The chemical problem on this target, a MinD/ParA family ATP-binding protein from Micromonospora, was to cover a patch of mostly small nonpolar side chains bordered by both acidic and basic residues. A binder had to shield the greasy part from water without burying any nearby charge unpaired. Every structure and every effect on binding described here was computed rather than measured.

Target sequence: MVALSSADGGVGRSTLTAALGGVLALASPAPIVAMDATGRAWGGLGHRVARGNSASTWDAAAAEERLADPLVAEGLMQQGPTGLRVLVGESKMTAQRRPTTWPETFGVIGHLRSVYAMALLDLPAADNTPTWRALGWSTVPVLVTRATVDALQHTMRLLAHLRAAGLDQVAESAVVVVMTTTHSTAREVRAVEHLARKAATHLVRVPFDPVLARPDPLDPRSLSKATRTALTEVASIVVEHCPADPGPSHEGAPVA

Starting design, an 88-residue minibinder: MTKEEHLEENRKAMKKYVKDPSHIEKAISDLEEDLKEIPAENKIRIMFRFIRRALEGSGLNPKERKELKLEIYWVFFQFFGDLFADQR

The two are predicted to dock like this:
């Protein structure tokens, strides 16, 4: 399981979830899923796949134990061009349909782990205990940041806070992914990025790519060579460190 | 991506850095054959570890090793689903 979070909002976390999941799906003989785990009506993951049906995390939560049946789970997924399954977030906020609560989200995660070879979780910003708990389930947590002084500093503070909270394994296992929004990087940003590289076990910079910047369905094969190289580096860290069998850290997942 | 296509892409990448990649190519091809009976997620990990170690012994500098490694890994990421699909 790969949990993706961030110190800040608006850093490209959903975009990276779709891009990384798309690369991993190319290499996976069994289906893998990326899930909107934000609990919000405006999650970005659903913009990165063409919708083939109206299903969402709401429908997955409503299925309860039936979600562990592969036929039921597959009926709720969108499919990306590399075969990545995507469970999109619920955009409605009504009495009849709404974004999932944390217990509902954890229940869905628990069932999907029994169906898919890998689950990528697009989590909200890591400023709350349930998100930190979800990061603790990941063998290779991914912390997404932006190539700015403030975002890089916030990411270093998040790593320090995780260590202080007894989540040292999360901080030491994490891959910090630096998203860029321009072709050039200011001198002061490069200096702070250098410090972040010392603070993180793994740090990978994703260069600016206009395909990543657009809110369109995403095929990682259409990305530039430089962007695919960066995603390949992240994916290789995931594959080398993610066990084939469920690790002991996965046993704490909620049961639906 | 077919077996022939993946081998050719790997050869092109290696020729940027080494004069004669034939020994590395053969070693990769032999390892792929030996891995056919192993679960796919373990194959990918074993293959990437082998490639990393072979490049460490190659005489390339650290920057060249990283660049070549990631080019080869990208080819394998596009290939692994096809390479191992017949083992079910």
């Amino acid at each position: 399981m790969v949990a993706l979070s961030s110190a800040d909002g608006g850093v490209g976390r959903s975009t990276l979830t779709a891009a990384l999941g798309g690369v991993l799906a190319l290499a996976s003989p069994a289906p893998i899923v990326a899930m909107d785990a934000t609990g919000r009506a405006w999650g970005g993951l659903g913009h990165r796949v063409a919708r083939g049906n109206s299903a969402s995390t709401w429908d997955a939560a409503a299925a309860e134990e039936r979600l562990a049946d592969p036929l039921v789970a597959e009926g709720l997924m969108q499919q990306g061009p590399t075969g990545l399954r995507v469970l999109v977030g619920e955009s409605k906020m009504t009495a009849q349909r709404r974004p999932t609560t944390w217990p509902e989200t954890f229940g869905v995660i628990g069932h999907l782990r029994s169906v898919y070879a890998m689950a990528l979780l697009d989590l909200p910003a890591a400023d709350n205990t349930p998100t930190w708990r979800a990061l603790g389930w990941s063998t290779v947590p991914v912390l997404v940041t932006r190539a700015t002084v403030d975002a890089l500093q916030h990411t270093m503070r998040l790593l320090a806070h995780l260590r202080a909270a007894g989540l040292d394994q999360v901080a030491e296992s994490a891959v910090v992914v630096v998203m860029t929004t321009t072709h050039s990087t200011a001198r002061e940003v490069r200096a702070v990025e250098h410090l972040a590289r010392k603070a993180a076990t793994h740090l990978v910079r994703v260069p600016f790519d206009p395909v990543l910047a657009r809110p369109d369905p995403l095929d990682p094969r259409s990305l530039s060579k430089a962007t695919r190289t960066a995603l390949t580096e992240v994916a290789s860290i995931v594959v080398e460190h993610c066990p084939a069998d469920p690790g002991p850290s996965h046993e704490g997942a909620p049961v639906a | 991506m077919t077996k022939e296509e993946h081998l050719e892409e790997n050869r092109k990448a290696m020729k940027k850095y080494v004069k004669d990649p034939s020994h590395i190519e053969k070693a990769i091809s032999d390892l792929e054959e030996d891995l056919k009976e192993i679960p796919a997620e373990n194959k990918i990990r074993i293959m990437f570890r082998f490639i990393r170690r072979a490049l460490e012994g190659s005489g390339l500098n650290p920057k060249e090793r990283k660049e070549l490694k990631l080019e080869i890994y990208w080819v394998f990421f596009q290939f692994f689903g096809d390479l191992f699909a017949d083992q079910r």

The starting design engaged the target mainly through its third and fourth helices. These lay against two helical stretches of the target, around V23–A27 and R221–E240, and reached the loop carrying target P29. Each new design was made by mutating the template, meaning the best design up to that point, and was compared with it. All mutations were in the binder.

## Design 1: I44V

The first mutation examined was I44V, and predicted binding to the target was diminished by it. In the template, I44 on helix 3 rested against target A27 and V239. With valine there, the binder could no longer be placed on the target with confidence. Valine is isoleucine less one methylene, and an alanine offers little bulk to meet it halfway, so the shorter side chain probably left a gap. I44 was retained.

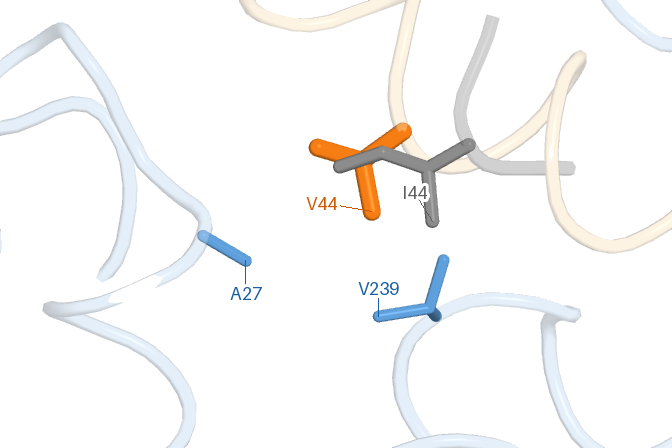
I44V beside target A27 and V239, with the old side chain in gray, the new one in orange and the target's residues in blue. In every panel, a dashed line is a polar contact in that particular model; the text goes by what most predictions agree on, which may be fewer bonds.

## Design 2: N42L and L70I

Under N42L and L70I, the predicted affinity of the binder moved downward. Binder N42, in the loop before helix 3, had only grazed target A244, whereas L70 on helix 4 had nestled against target T229, T232 and E233. The double mutant had no reliable binding mode. Isoleucine branches closer to the backbone than leucine and may have fitted that spot poorly, but the two mutations could not be separated. Both were dropped.

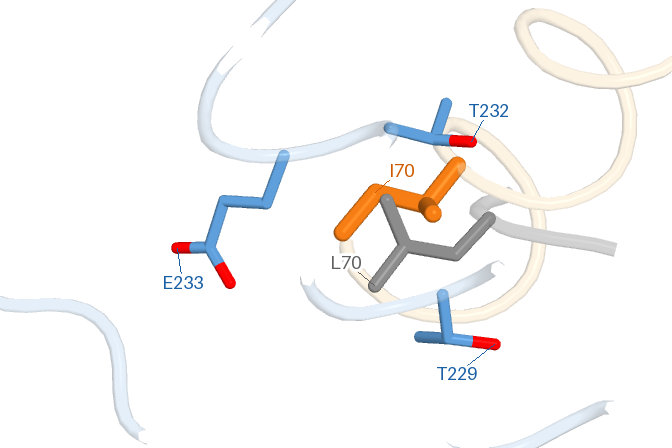
L70I next to target T229, T232 and E233.

## Design 3: L70T

The effect of L70T on modelled binding was detrimental. Leucine's contacts with target T229, T232 and E233 gave way to an uncertain placement of the whole binder. Although those target residues are polar, their methyl and methylene groups can make a good seat for a hydrocarbon. Threonine is shorter and more polar than leucine and, like isoleucine, branches at the beta carbon, which helices tolerate less well. Leucine's shape therefore seemed to matter, and it stayed.

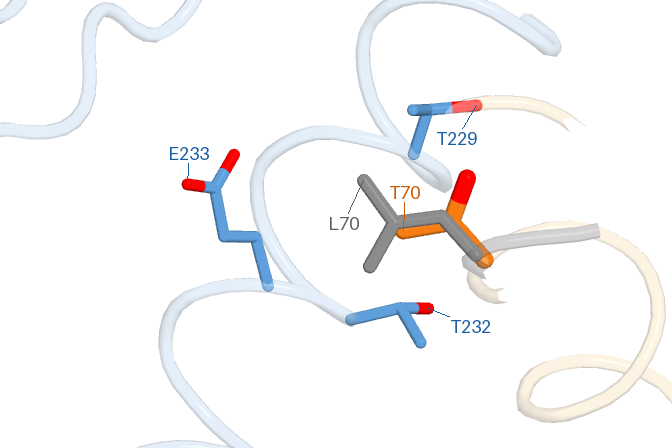
L70T with target T229, T232 and E233.

## Design 4: E71L

Relative to the template, E71L was predicted to make a poorer binder of the target. E71, on helix 4, had lain along target K225 and formed a salt bridge with it. No dependable complex emerged with leucine. It could in principle touch the lysine's carbon chain, but it offers nothing to the charged tip, which suggested that the ion pair was the valuable part. The template kept E71.

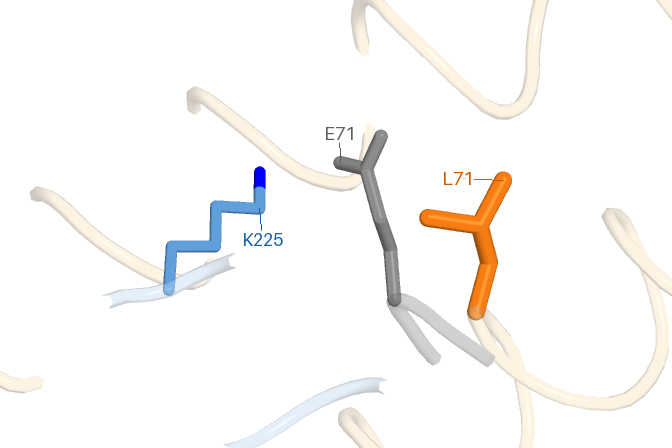
E71L beside target K225.

## Design 5: N42Y and F48Y

Taken together, N42Y and F48Y amounted to a neutral change in predicted binding. Position 42 went from brushing target A244 to having no consistent contact. On helix 3, F48 had sat against target S236 and V239, while Y48 leaned on E240 in a shifted pose. Binder K43 picked up target P29 as A40 let go of it, and the salt bridge from binder R52 to target E240 was lost. Gains and losses may have roughly cancelled, and neither mutation was carried forward.

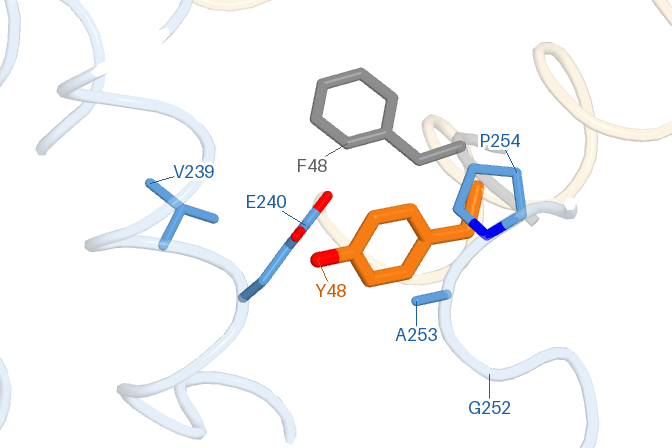
F48Y near target V239, E240, G252, A253 and P254, with the old binder laid onto the new pose.

## Design 6: W74Y

W74Y deserved a look because it impaired predicted binding. W74, on helix 4, had bridged both helical stretches of the site, touching target V23 and L26 on one side and R221 and R228 on the other. The tyrosine variant did not settle into a trustworthy pose. A broad indole suits a mixture of aliphatic and arginine side chains, and a single ring with a hydroxyl probably could not span the same space. Tryptophan remained.

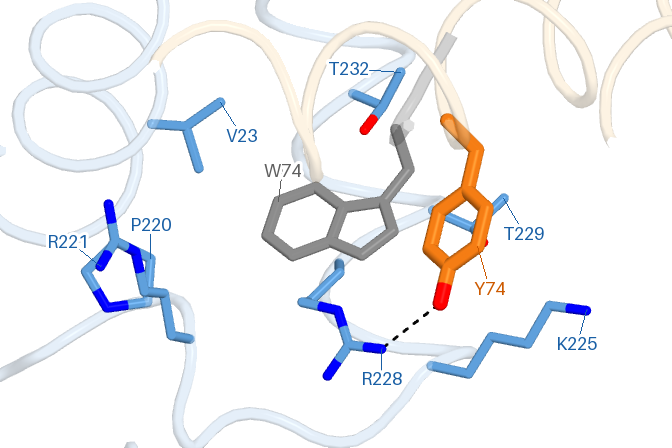
W74Y among target residues including V23, R221, K225 and R228.

## Design 7: E71V

Next came E71V, and computed binding was weakened by it. Valine removed the carboxylate that had paired with target K225, and the binder's position again became uncertain. Two nonpolar residues of different size had now fared alike here, pointing to the lost charge as the likely common cause. That charge may have been especially useful because the binder's own K16 also lay near target K225. The template was unchanged.

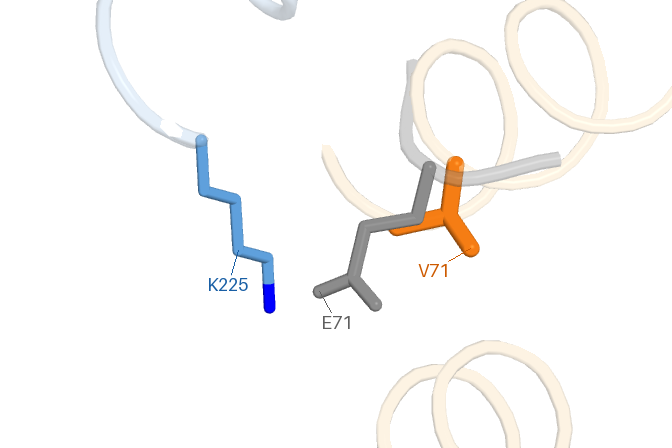
E71V facing target K225.

## Design 8: K43H

With K43H, the binder's expected affinity moved upward. K43, at the start of helix 3, had made no lasting contact, whereas histidine settled against target P29. A flat ring against a proline is a common, favorable pairing, and a less flexible side chain costs less to hold still.

The pose also shifted. Binder A40 reached target A30, I44 reached L24, and R45 leaned on V239. In exchange, binder F77 gave up its backbone hydrogen bond to target A27 and its contacts with A235 and V239. The benefit may thus have come from the reseating as well as from the ring itself. This design became the template.

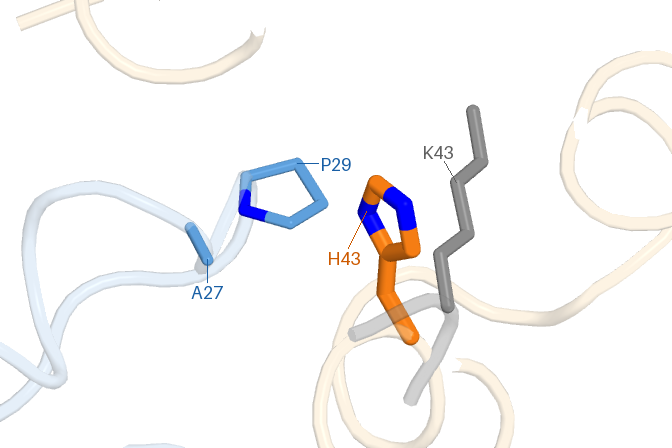
K43H beside target A27 and P29, with the old binder laid onto the new pose.

## Design 9: E67Q

E67Q had an unfavorable effect on predicted binding. Neither glutamate nor glutamine at this helix 4 position held a persistent contact with the target, so the contacts did not explain the result. The lost charge might have mattered within the binder or at longer range. E67 was kept.

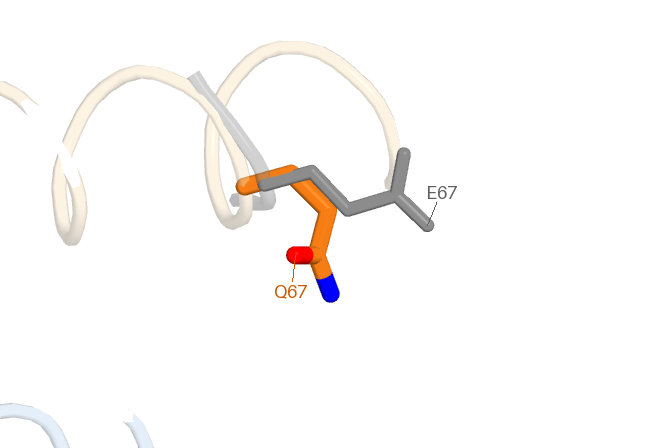
E67Q, with no target residue close enough to be drawn.

## Design 10: I44Y and Q87N

Compared with the template, I44Y and Q87N made the binder a far better one in the prediction. I44 had been touching target L24, A27, S28 and V239, while Y44 sat on A27 and V239 in a shifted pose. Position 87, at the end of helix 4, only skimmed target P29 before and after. Binder F77 regained target A235, while A40 lost P29 and A30, and R45 lost V239.

A longer list of neighbors evidently did not mean a better fit. The tyrosine ring may have filled the space between A27 and V239 more fully, which would agree with the decline seen for the smaller valine. Neither mutation was tested alone, however, so the credit belonged to the pair, and both entered the template.

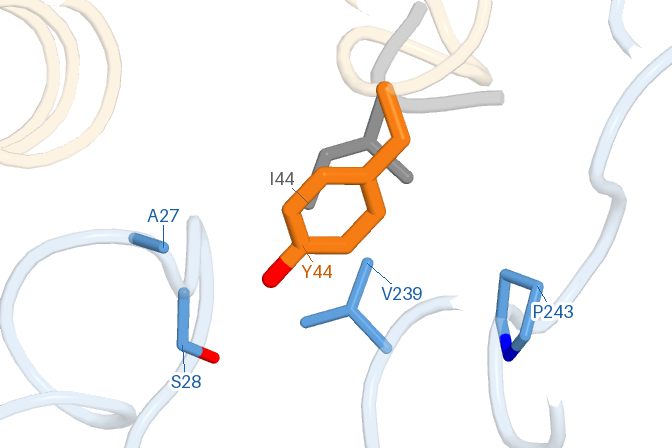
I44Y with target A27, S28, V239 and P243, the old binder laid onto the new pose.

## Design 11: R45Y

R45Y came out as a large setback for predicted binding. R45, on helix 3, had no stable target contact in this template, and tyrosine found none either, although the pose moved. Direct contacts gave no explanation. The target has several acidic residues in this region, so losing a positive charge may have cost some longer-range attraction. Arginine was retained.

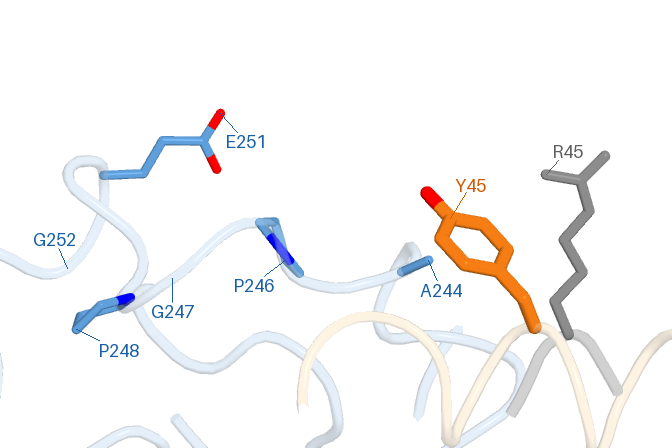
R45Y near target A244, P246, G247, P248, E251 and G252.

## Design 12: Y73N

Y73N was worth noting because it severely impaired modelled binding. Y73, on helix 4, had done two jobs, laying its ring along target T232, S236 and E240 and hydrogen bonding to E240. With asparagine, no credible binding mode was found. An amide can also donate hydrogen bonds, but this one was probably too short to reach the glutamate and too small to cover the helix surface. Y73 stayed.

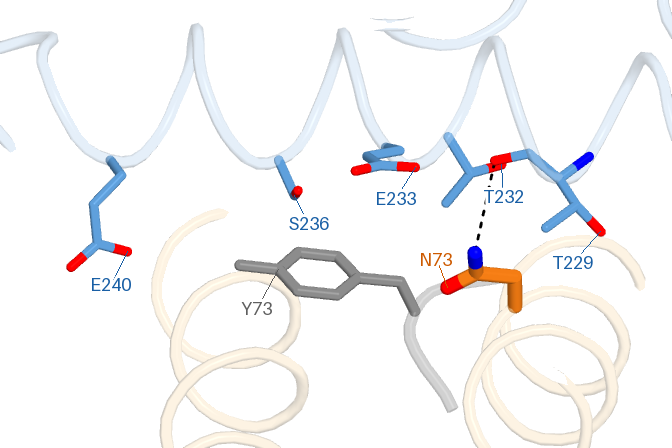
Y73N alongside target T229, T232, E233, S236 and E240.

## Design 13: F84W

When F84W was examined, predicted binding was enhanced. F84, near the end of helix 4, had touched target A27, S28 and P29, whereas tryptophan concentrated on P29. Elsewhere, binder A40 returned to target P29, R45 gained a hydrogen bond to the backbone of D245, and F48 reached A253. The larger ring plausibly gave the proline a better face to lie against, though the more distant gains may also have contributed. W84 joined the template.

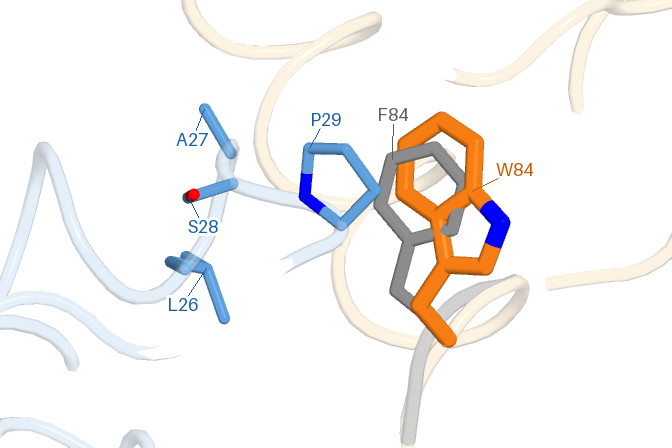
F84W beside target L26, A27, S28 and P29.

## Design 14: E67Q and R88K

Under E67Q and R88K, computed affinity fell sharply. Position 67 again stayed clear of the target. R88, the binder's last residue, had rested on target G83, while lysine instead hydrogen bonded to the backbone of A25, L26 and S28. Meanwhile, binder A40 lost target P29 and R45 lost its bond to D245. Since E67Q had been unfavorable alone on an earlier template, this design could not establish the lysine's share. Neither mutation was kept.

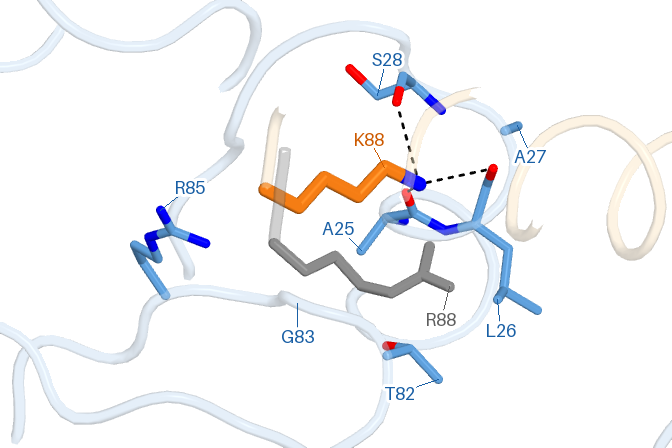
R88K near target A25, L26, S28 and G83.

## Design 15: A40E and E71D

The combined effect of A40E and E71D on predicted binding was strongly detrimental. A40, in the loop before helix 3, had touched target P29, and E71 had been paired with target K225. The mutant could not be positioned reliably. Aspartate preserves the charge but shortens the reach, while glutamate puts bulk and charge at a small nonpolar contact. Either could have been responsible, and both were discarded.

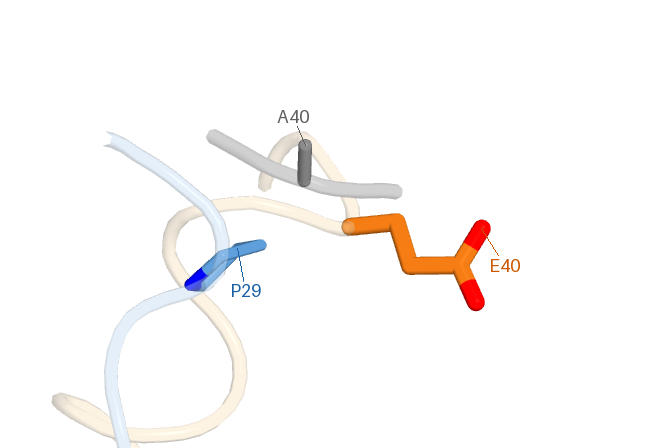
A40E beside target P29.

## Design 16: A40E

On its own, A40E was predicted to make a much poorer binder than the template. The alanine's contact with target P29 was again replaced by an ill-defined pose. Binder H43 and W84 also bordered this proline, so a carboxylate there may have been crowded and short of polar partners. A40E was enough to account for the previous design's decline, leaving the effect of E71D unknown. A40 remained.

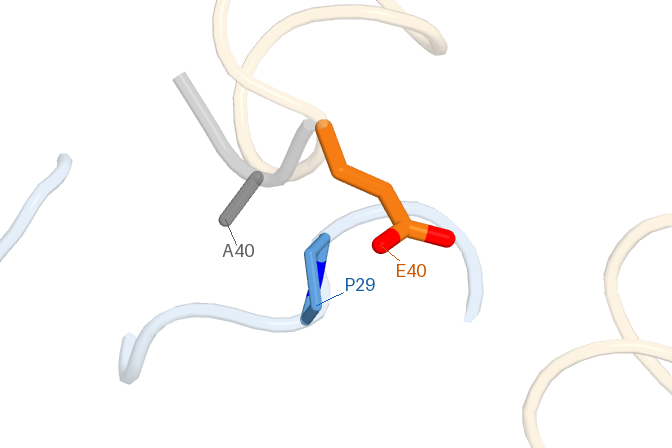
A40E, as a single mutation, next to target P29.

## Design 17: R88K

The summary for R88K alone was a major predicted setback. Lysine kept arginine's contact with target G83 and added hydrogen bonds to the backbone of A25 and L26. However, binder A40 lost target P29, R45 lost its bond to D245, and F48 lost A253, undoing the gains that had accompanied F84W. The lysine's new bonds may have come at the expense of the fit along helix 3 and the loop before it. R88 was retained.

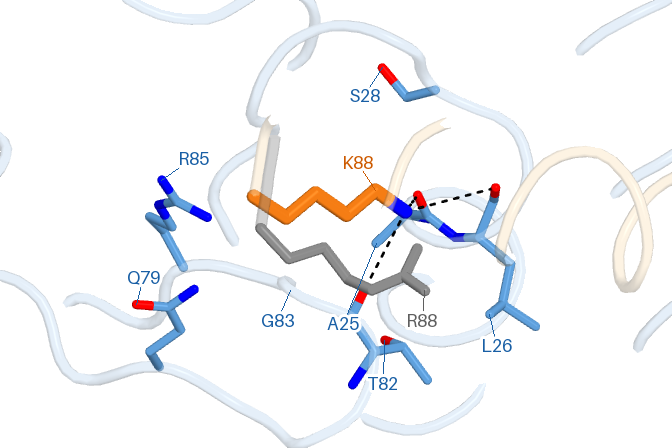
R88K near target A25, L26, S28, T82 and G83.

## The resulting binder

The best design overall was design 13, which carried K43H, I44Y, F84W and Q87N. It was predicted to bind far better than the starting design, and its interface was modelled with confidence.

Final sequence: MTKEEHLEENRKAMKKYVKDPSHIEKAISDLEEDLKEIPAENHYRIMFRFIRRALEGSGLNPKERKELKLEIYWVFFQFFGDLWADNR

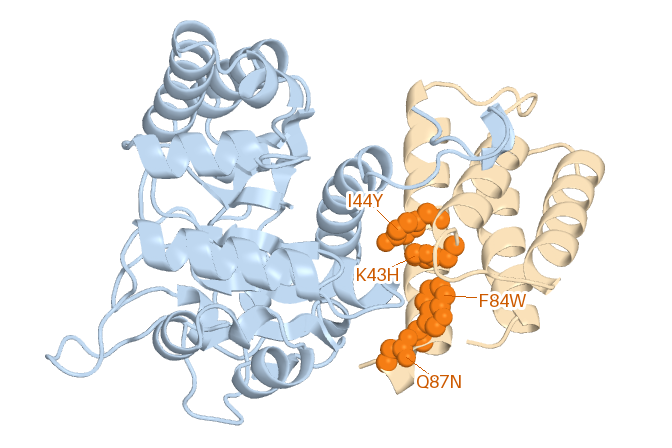
The whole final complex, with the target in pale blue, the binder in pale orange and the side chains that differ from the start as orange spheres.

## What the target asks of a binder

On helix 4, the predictions favored leucine at 70 against target T229 and T232, glutamate at 71 paired with K225, tyrosine at 73 reaching E240, and tryptophan at 74 between L26 and the arginines R221 and R228. Around target P29, they favored rings at binder positions 43 and 84, with a small alanine at 40. Position 44 appeared to need bulk over target A27 and V239, although tyrosine was only assessed together with Q87N.

The final model also placed binder F77 over target V23, A27, T232 and A235, and F48 against V239 and the target's C-terminal tail. Basic residues met the acidic rim, with binder R45 paired to target D245, R53 to E251, K66 to E233 and K69 to E240. Of these salt-bridging positions, only 45 was mutated.

The predictions argued against smaller side chains at 44, 70, 73 and 74, nonpolar ones at 71, and glutamate at 40. They also favored leaving R45, E67 and R88 in place, even where direct contact was sparse or absent. Above all, they favored the fit of the whole interface over extra contacts at any single residue.